An isoleucine ends the target chain, and the starting antibody gathered loops from both of its own chains around it and the helix just before it. The target was a DUF2007 domain-containing protein from Flavobacteriales. All structures and outcomes here were computed, and none was measured.

Target: MGLMKIFSGSEILAQALQAKIEAVGVNTIVKNNIQSAKLAGFGTADQAVEVFIQEIDFGKANPVIEEFRMSI

Starting antibody Fv: VH: QVQLVQSGAEVKKPGSSVKVSCKASGGISNSRALSWVRQAPGQGLEWMGWIIPLLGVTNYAQKFQGRVIITADESSNTAYMELNSLKSEDTAVYYCAKRHVQRVIVGGKLKLELDIIWGQGTMVTVSS VL: DIVLTQTPLSLPVSLGDQASISCRSSQSVDDPVSYNAFHWYLQKPGQSPKLLIYKISDRASGVPDRFSGSGSGTDFTLKISRVEAEDLGVYFCSQKDKFLRITFGAGTKLELK

Backbone model:
Amino acid sequence: MGLMKIFSGSEILAQALQAKIEAVGVNTIVKNNIQSAKLAGFGTADQAVEVFIQEIDFGKANPVIEEFRMSI
Amino acid sequence: QVQLVQSGAEVKKPGSSVKVSCKASGGISNSRALSWVRQAPGQGLEWMGWIIPLLGVTNYAQKFQGRVIITADESSNTAYMELNSLKSEDTAVYYCAKRHVQRVIVGGKLKLELDIIWGQGTMVTVSS
Amino acid sequence: DIVLTQTPLSLPVSLGDQASISCRSSQSVDDPVSYNAFHWYLQKPGQSPKLLIYKISDRASGVPDRFSGSGSGTDFTLKISRVEAEDLGVYFCSQKDKFLRITFGAGTKLELK
């Protein structure tokens, strides 16, 4: 089972999502691309932070992910 | 029952500022986004920005970046939208709109329902 | 910036007719992270807008089953199987872009012939 991306956005929003997912017992992995995005001339840092989970955890995490997406 | 009540109509001169309030009866200190949307007379809807009050995160439409400030006061359950350097083209009804998400059980499965709660609108008229 | 193009801009109907409203996006909404933000709203005369359909096809609370939403990629459709008087007004589609910024279509006025 591989990693799946569940969010891309600002660091503050990424941290908020991580906290909610980890509260249900699912580990998260964060990729912070702020420096790389600025160097490559991509948009604002608002899209530079990506959050991943293990695919095997999707069933447990998905209700949390969906609620977060509907809230923002 | 969540309701959004906005401040009253305003008449403003060009170059001035307006600050519209939006009070949420169900509270404002949560992770749900509250947007400001305006509608010029006879025109469509134009999103201005949102705030997530609990996180203090704001996001603004490019058109309004530098002119709009959206804030929230958790102690009064009120969000504010301030629009600066007003022009006649800013004459519009200004709405606040808040996401409302609830969990329901349908056929034995958890389902998330979305609603958008809108304020009654605030007319802002910009004229000499 | 996403541009949402609604057609038609005006849709005259008789009560009981089937109505169909199209919304075409300049960018695909099939992104798994953000596609949940494609919505339809109804604004009746003199009222605030109200959420009608969210996530392309899910009806908001209290919305009758004569309303249905569908679509994928760049093409989206709202259908009303049998128009009733309370359905008259202006319909807007909306989408969230990758920066979580919202865009509305220009609106489709559903009105009596």

Numbering runs sequentially along each chain, with no antibody scheme. Residues marked heavy-chain or light-chain belong to the binder, and their contact partners to the target. Each step edited the template, the best design up to then.

Step 1 was heavy-chain A33D. In CDR-H1, Ala33 had hydrogen-bonded backbone to backbone with target Ser71 and rested against Ile72. With A33D, the binder was predicted to bind far less avidly. It found no reliable pose, probably because a larger, charged side chain fitted poorly against the isoleucine.

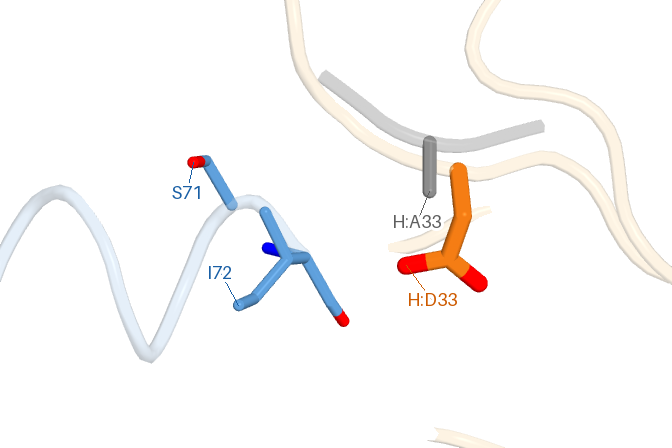
Heavy-chain A33D beside Ser71 and Ile72, with the old side chain gray, the new one orange and target residues blue. Here and below, any dashes link polar atoms that lie close in one sampled model; the text follows the consensus of the predictions, so the two can differ.

Step 2 made heavy-chain S31A, also in CDR-H1, where the serine had grazed target Lys20 and Ser71. The binder with S31A roughly matched the template in predicted binding and was set aside. Alanine brushed only Ser71. Heavy-chain Arg32 gained a hydrogen bond to Ser71, while light-chain Lys98 lost its backbone bond to Gln47. The serine hydroxyl apparently contributed little.

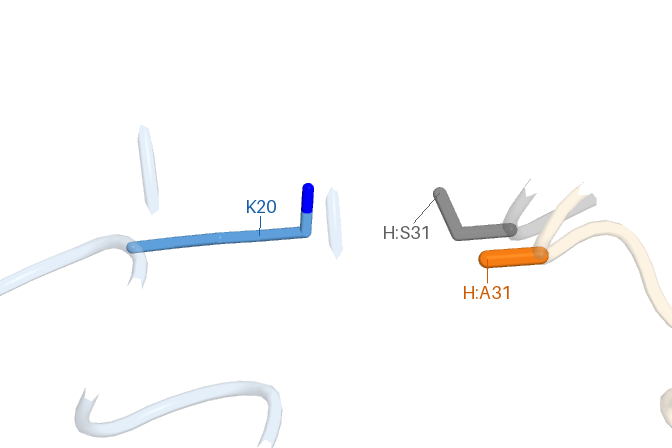
Heavy-chain S31A near target Lys20.

Step 3 tried light-chain V33I, at a CDR-L1 valine with no lasting target contact. This edit left predicted binding about as it was, and the template stood. Isoleucine reached target Lys5, and the bond from heavy-chain Arg32 to Ser71 appeared again, but evidently neither added much.

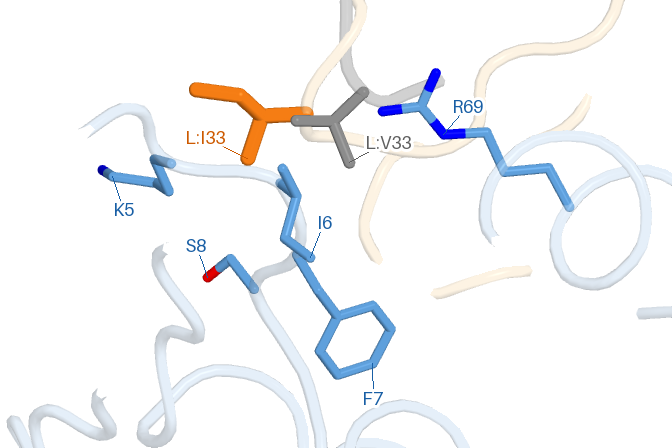
Light-chain V33I with target Lys5, Ile6, Phe7, Ser8 and Arg69.

Step 4 combined heavy-chain V57L, V101I and L114M. Val57 in CDR-H2 had leaned on target Ile12, while in CDR-H3 Val101 lay against Met70 and Leu114 skimmed it. Versus the template, the trio was predicted to bind worse. No dependable pose emerged. Longer side chains may have crowded these spots, though no single edit could be blamed.

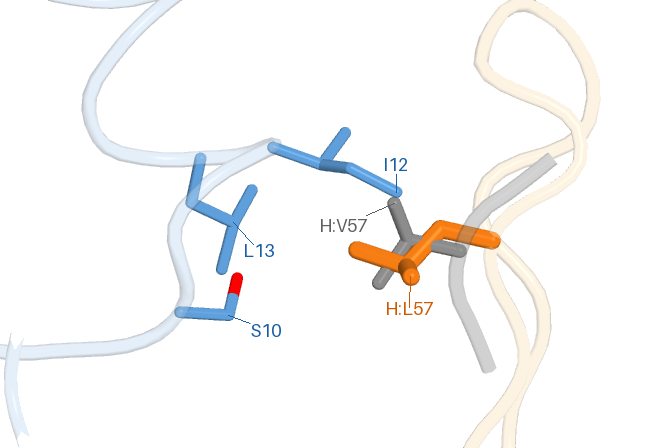
Heavy-chain V57L near target Ser10, Ile12 and Leu13.

Step 5 was heavy-chain I52D, at a CDR-H2 residue that had nestled against target Ile72. With I52D, the binder was expected to bind less avidly. Its placement became uncertain. Aspartate likely removed a hydrophobic contact and put a charge where shedding water would be costly.

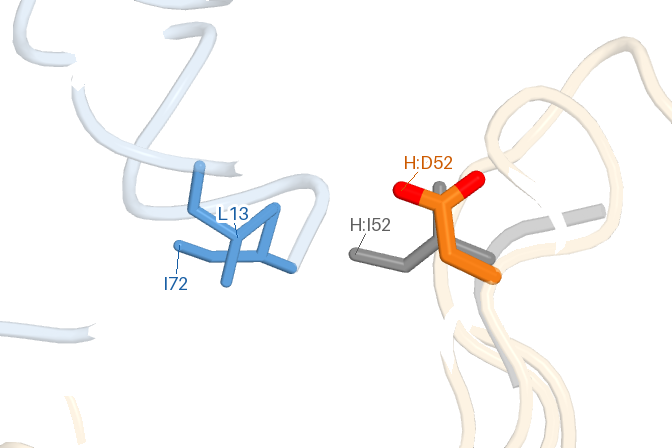
Heavy-chain I52D with target Leu13 and Ile72.

Step 6 made heavy-chain S31I, replacing the serine that grazed target Lys20 and Ser71. The binder with S31I was predicted to outbind the template, and took its place. Isoleucine settled against Lys20 and Phe68, and heavy-chain Arg32 bonded to Ser71. That bond had brought no benefit in steps 2 and 3, so the new packing was the likelier cause. Lysine has a long hydrocarbon stem, which together with a phenyl ring can accommodate a nonpolar neighbour that reaches farther than alanine.

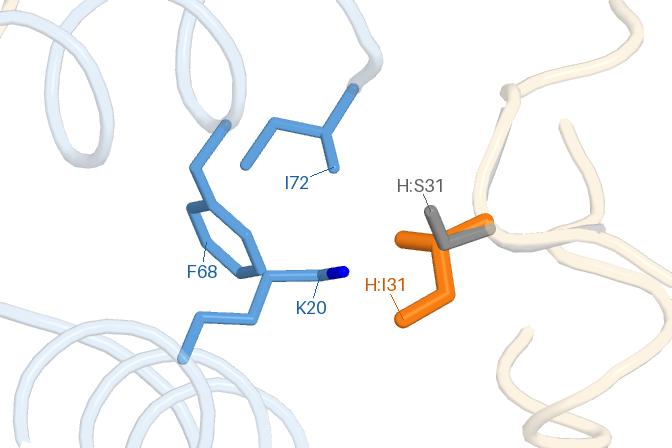
Heavy-chain S31I with target Lys20, Phe68 and Ile72.

Step 7 joined heavy-chain I52L and L55Y with light-chain F99L. Ile52 had touched target Ile72, Leu55 had covered Ile12 and Ala16, and Phe99 in CDR-L3 had met Gln47. Together the edits weakened predicted binding. Leu52 kept Ile72 and added Leu13, and Leu99 kept Gln47, but Tyr55 lost Ile12. Heavy-chain Arg99 also lost its bond to the Met70 backbone and its packing against Ile72. Reshaping CDR-H2 may have disturbed the fit around the target's tail.

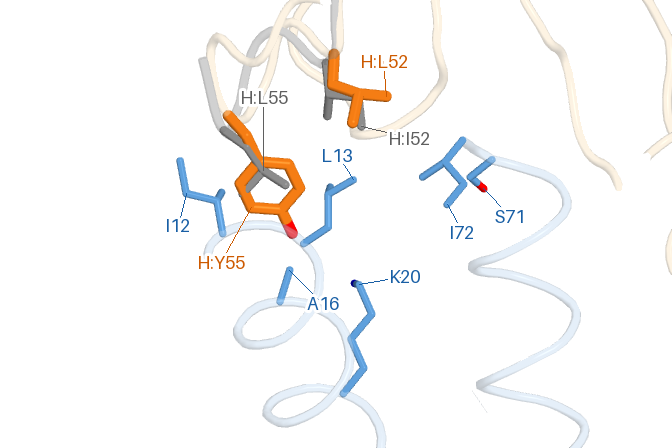
Heavy-chain L55Y and I52L with target Ile12, Leu13, Ala16, Lys20, Ser71 and Ile72.

Step 8 was heavy-chain L112G. This CDR-H3 leucine had lain across target Glu66, Glu67 and Met70. Versus the template, L112G was computed to bind far worse. The model could no longer place the binder with confidence. Glycine presumably left that face of the helix uncovered, and may also have loosened the loop.

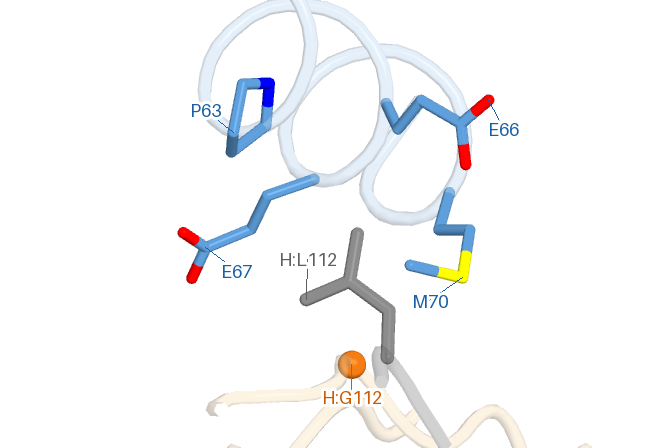
Heavy-chain L112G with target Pro63, Glu66, Glu67 and Met70.

Step 9 brought together heavy-chain R99L and V101L and light-chain K96M. Arg99 in CDR-H3 had hydrogen-bonded to the backbone of target Met70 and Ile72 while resting on Ser71 and Ile72. Val101 had touched Met70, and Lys96 in CDR-L3 had bonded to the Ile72 backbone. With these edits, the binder was predicted to bind far less avidly. No convincing pose remained. Leucine and methionine side chains cannot donate hydrogen bonds, so the tail may have been left without polar partners, although crowding at heavy-chain position 101 was also possible.

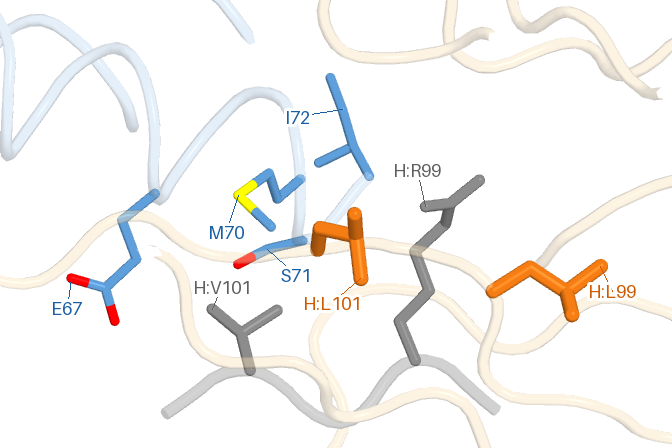
Heavy-chain R99L and V101L, laid onto the earlier design's pose, with target Glu67, Met70, Ser71 and Ile72.

Step 10 made heavy-chain I52Y, R99Y and L110V. Ile52 and Arg99 had both contacted target Ile72, whereas Leu110 in CDR-H3 had no regular partner. This binder fell far short of the template in predicted binding. It had no trustworthy pose, perhaps because the space around Ile72 could not hold both bulky rings.

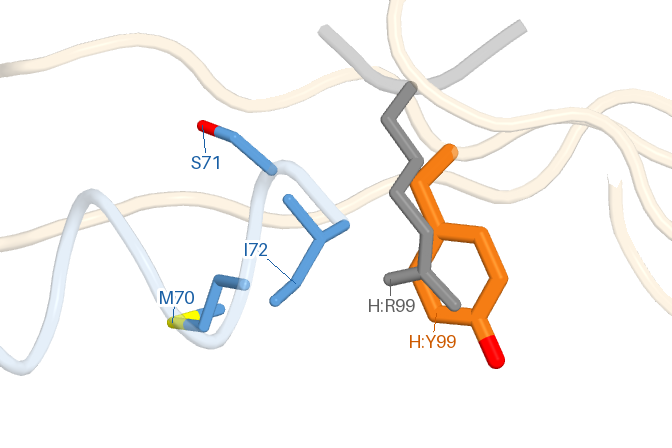
Heavy-chain R99Y with target Met70, Ser71 and Ile72.

Step 11 combined heavy-chain V57A with light-chain V33F and N36L. Val57 had leaned on target Ile12. In CDR-L1, Val33 had only brushed Arg69, and Asn36 had made no steady contact. The edits strengthened predicted binding, and this design became the template. Phe33 lay against Ile6, Phe58, Ile65 and Arg69, and Leu36 against Glu66, Arg69 and Met70, while Ala57 merely skimmed Ile12 and Leu13. Light-chain Asp31 gained a salt bridge with Arg69, and light-chain Leu100 shifted from Ile72 to Phe7. Covering this largely hydrophobic patch with CDR-L1 probably drove the gain, though none of the edits was tested alone.

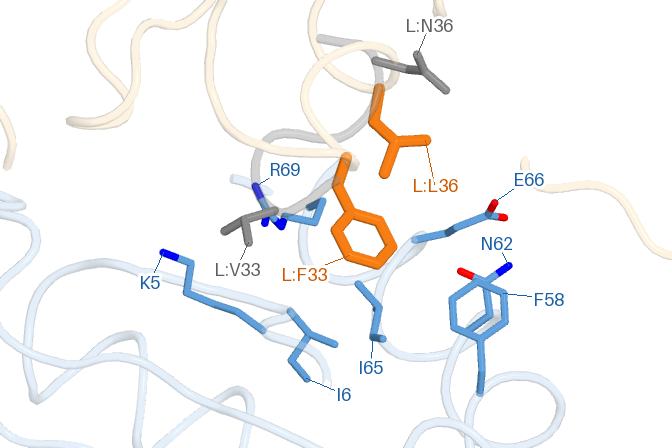
Light-chain V33F and N36L, with the old binder laid onto the new pose, near target Ile6, Phe58, Ile65, Glu66 and Arg69.

Step 12 tried heavy-chain I31E, V101A and L114M. In the new template, Ile31 lightly touched target Lys20, Phe68, Ser71 and Ile72, Val101 rested on Met70, and Leu114 grazed it. Versus the template, the set was predicted to bind far worse. Glu31 formed a salt bridge with Lys20 and Met114 pressed on Met70, but Ala101 lost contact, and heavy-chain Arg32 let go of Glu67 and Ser71. An exposed ion pair often yields little because water competes for both charges, and this one apparently could not offset the losses.

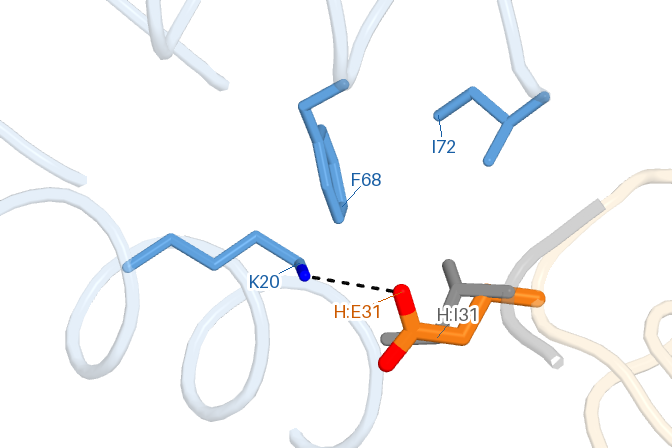
Heavy-chain I31E with target Lys20, Phe68 and Ile72.

Step 13 made heavy-chain I31S and R32N with light-chain K96R. Ile31 had brushed target Lys20, Phe68 and the tail. Arg32 had paired with Glu67 and both bonded to and rested on Ser71, and Lys96 had bonded to the Ile72 backbone. With these edits, the binder was expected to bind far less avidly. Ser31 lost Phe68 and Asn32 only grazed Ser71. Arg96 bonded to the backbone of Arg69 and Ile72, and some contacts appeared elsewhere, but light-chain Asp31 lost Arg69 and light-chain Phe33 lost Phe58 and Ile65. Undoing step 6 and loosening both CDR1 loops plausibly outweighed the additions.

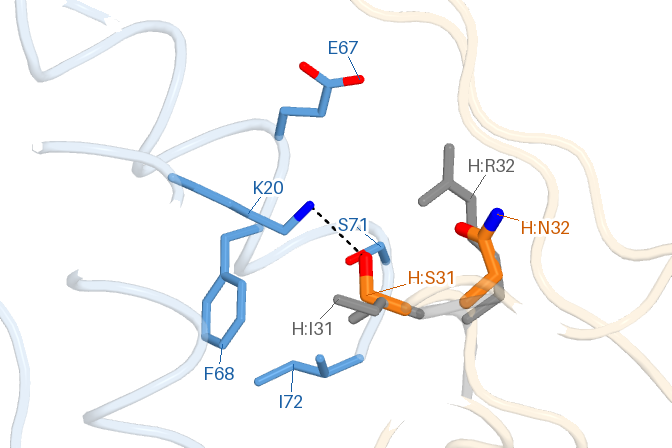
Heavy-chain I31S and R32N with target Lys20, Glu67, Phe68, Ser71 and Ile72.

Step 14 was heavy-chain R99H alone, replacing the arginine that bonded to the backbone of target Met70 and Ile72. The binder with R99H about matched the template in predicted binding and was not adopted. Histidine still sat against Ser71 and Ile72 but made neither bond, and heavy-chain Arg32 lost its Glu67 salt bridge and its packing on Ser71. Those interactions thus seemed dispensable here, a caution against blaming steps 9 and 10 on the loss of arginine alone.

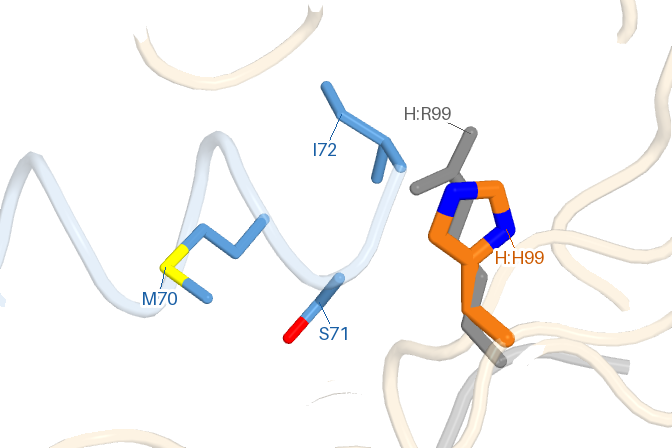
Heavy-chain R99H with target Met70, Ser71 and Ile72.

Step 15 combined heavy-chain R32T, L112R and L114D. Arg32 had engaged target Glu67 and Ser71, Leu112 had covered Glu66, Glu67 and Met70, and Leu114 had grazed Met70. The edits greatly weakened predicted binding. No pose could be assigned confidently. The nearby glutamates might seem to invite an arginine, but charges beside Met70 probably spoiled a hydrophobic contact, and losing Arg32 may have added to the cost.

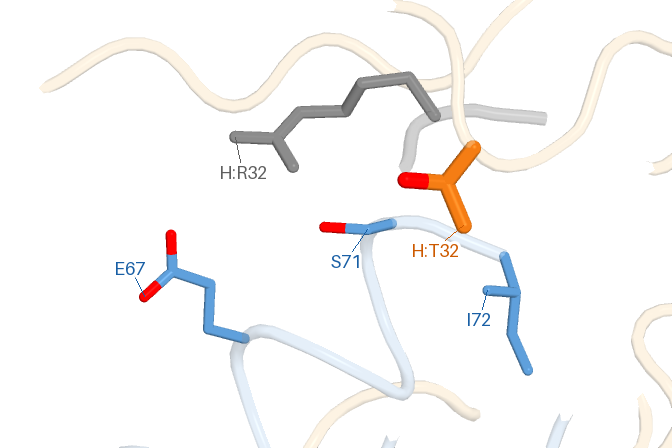
Heavy-chain R32T, laid onto the earlier design's pose, with target Glu67, Ser71 and Ile72.

Step 16 joined heavy-chain N59G with light-chain F33W and F99L. Asn59 in CDR-H2 had skimmed target Ala45, Phe33 had met Ile6, Phe58, Ile65 and Arg69, and Phe99 had touched Gln47. Versus the template, this variant was computed to bind worse. Gly59 lost contact, Leu99 kept Gln47, and Trp33 retained only Ile65 and Arg69. Light-chain Leu100 moved from Phe7 back to Ile72, and heavy-chain Ile31 closed on Phe68. Tryptophan may have been too large to seat as phenylalanine had, though the other edits could have contributed.

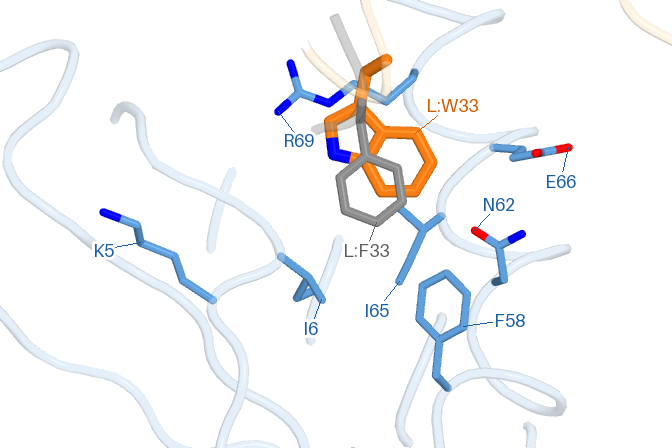
Light-chain F33W with target Ile6, Phe58, Ile65, Glu66 and Arg69.

The best design overall came from step 11 and carried heavy-chain S31I and V57A with light-chain V33F and N36L. It was predicted to bind far better than the start, with moderate confidence in the modelled interface.

Final antibody Fv: VH: QVQLVQSGAEVKKPGSSVKVSCKASGGISNIRALSWVRQAPGQGLEWMGWIIPLLGATNYAQKFQGRVIITADESSNTAYMELNSLKSEDTAVYYCAKRHVQRVIVGGKLKLELDIIWGQGTMVTVSS VL: DIVLTQTPLSLPVSLGDQASISCRSSQSVDDPFSYLAFHWYLQKPGQSPKLLIYKISDRASGVPDRFSGSGSGTDFTLKISRVEAEDLGVYFCSQKDKFLRITFGAGTKLELK

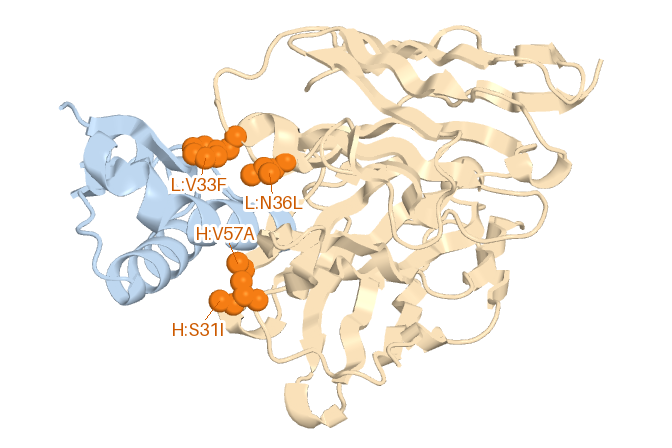
The whole final complex, with the target pale blue, the binder pale orange and side chains changed from the start as orange spheres.

The predictions favored a close fit around the target's last helix and tail. At Ser71 and Ile72, that meant a small heavy-chain Ala33 and a hydrophobic Ile52, with heavy-chain Arg32 and light-chain Lys96 supplying hydrogen bonds, although those last two were never edited alone. Heavy-chain position 99 accepted arginine or histidine. Around Met70, the favored side chains were aliphatic, especially heavy-chain Leu112, accompanied by Val101.

The predicted gains came from extending nonpolar contact outward: isoleucine at heavy-chain position 31 toward Lys20 and Phe68, and, as part of a combined edit, light-chain Phe33 and Leu36 across Ile6, Phe58, Ile65, Arg69 and Met70. The predictions disfavored aspartate beside Ile72 and removal of the heavy-chain Leu112 side chain. More tentatively, they argued against extra bulk around the tail, tryptophan at light-chain position 33, and trading hydrophobic contact for charge.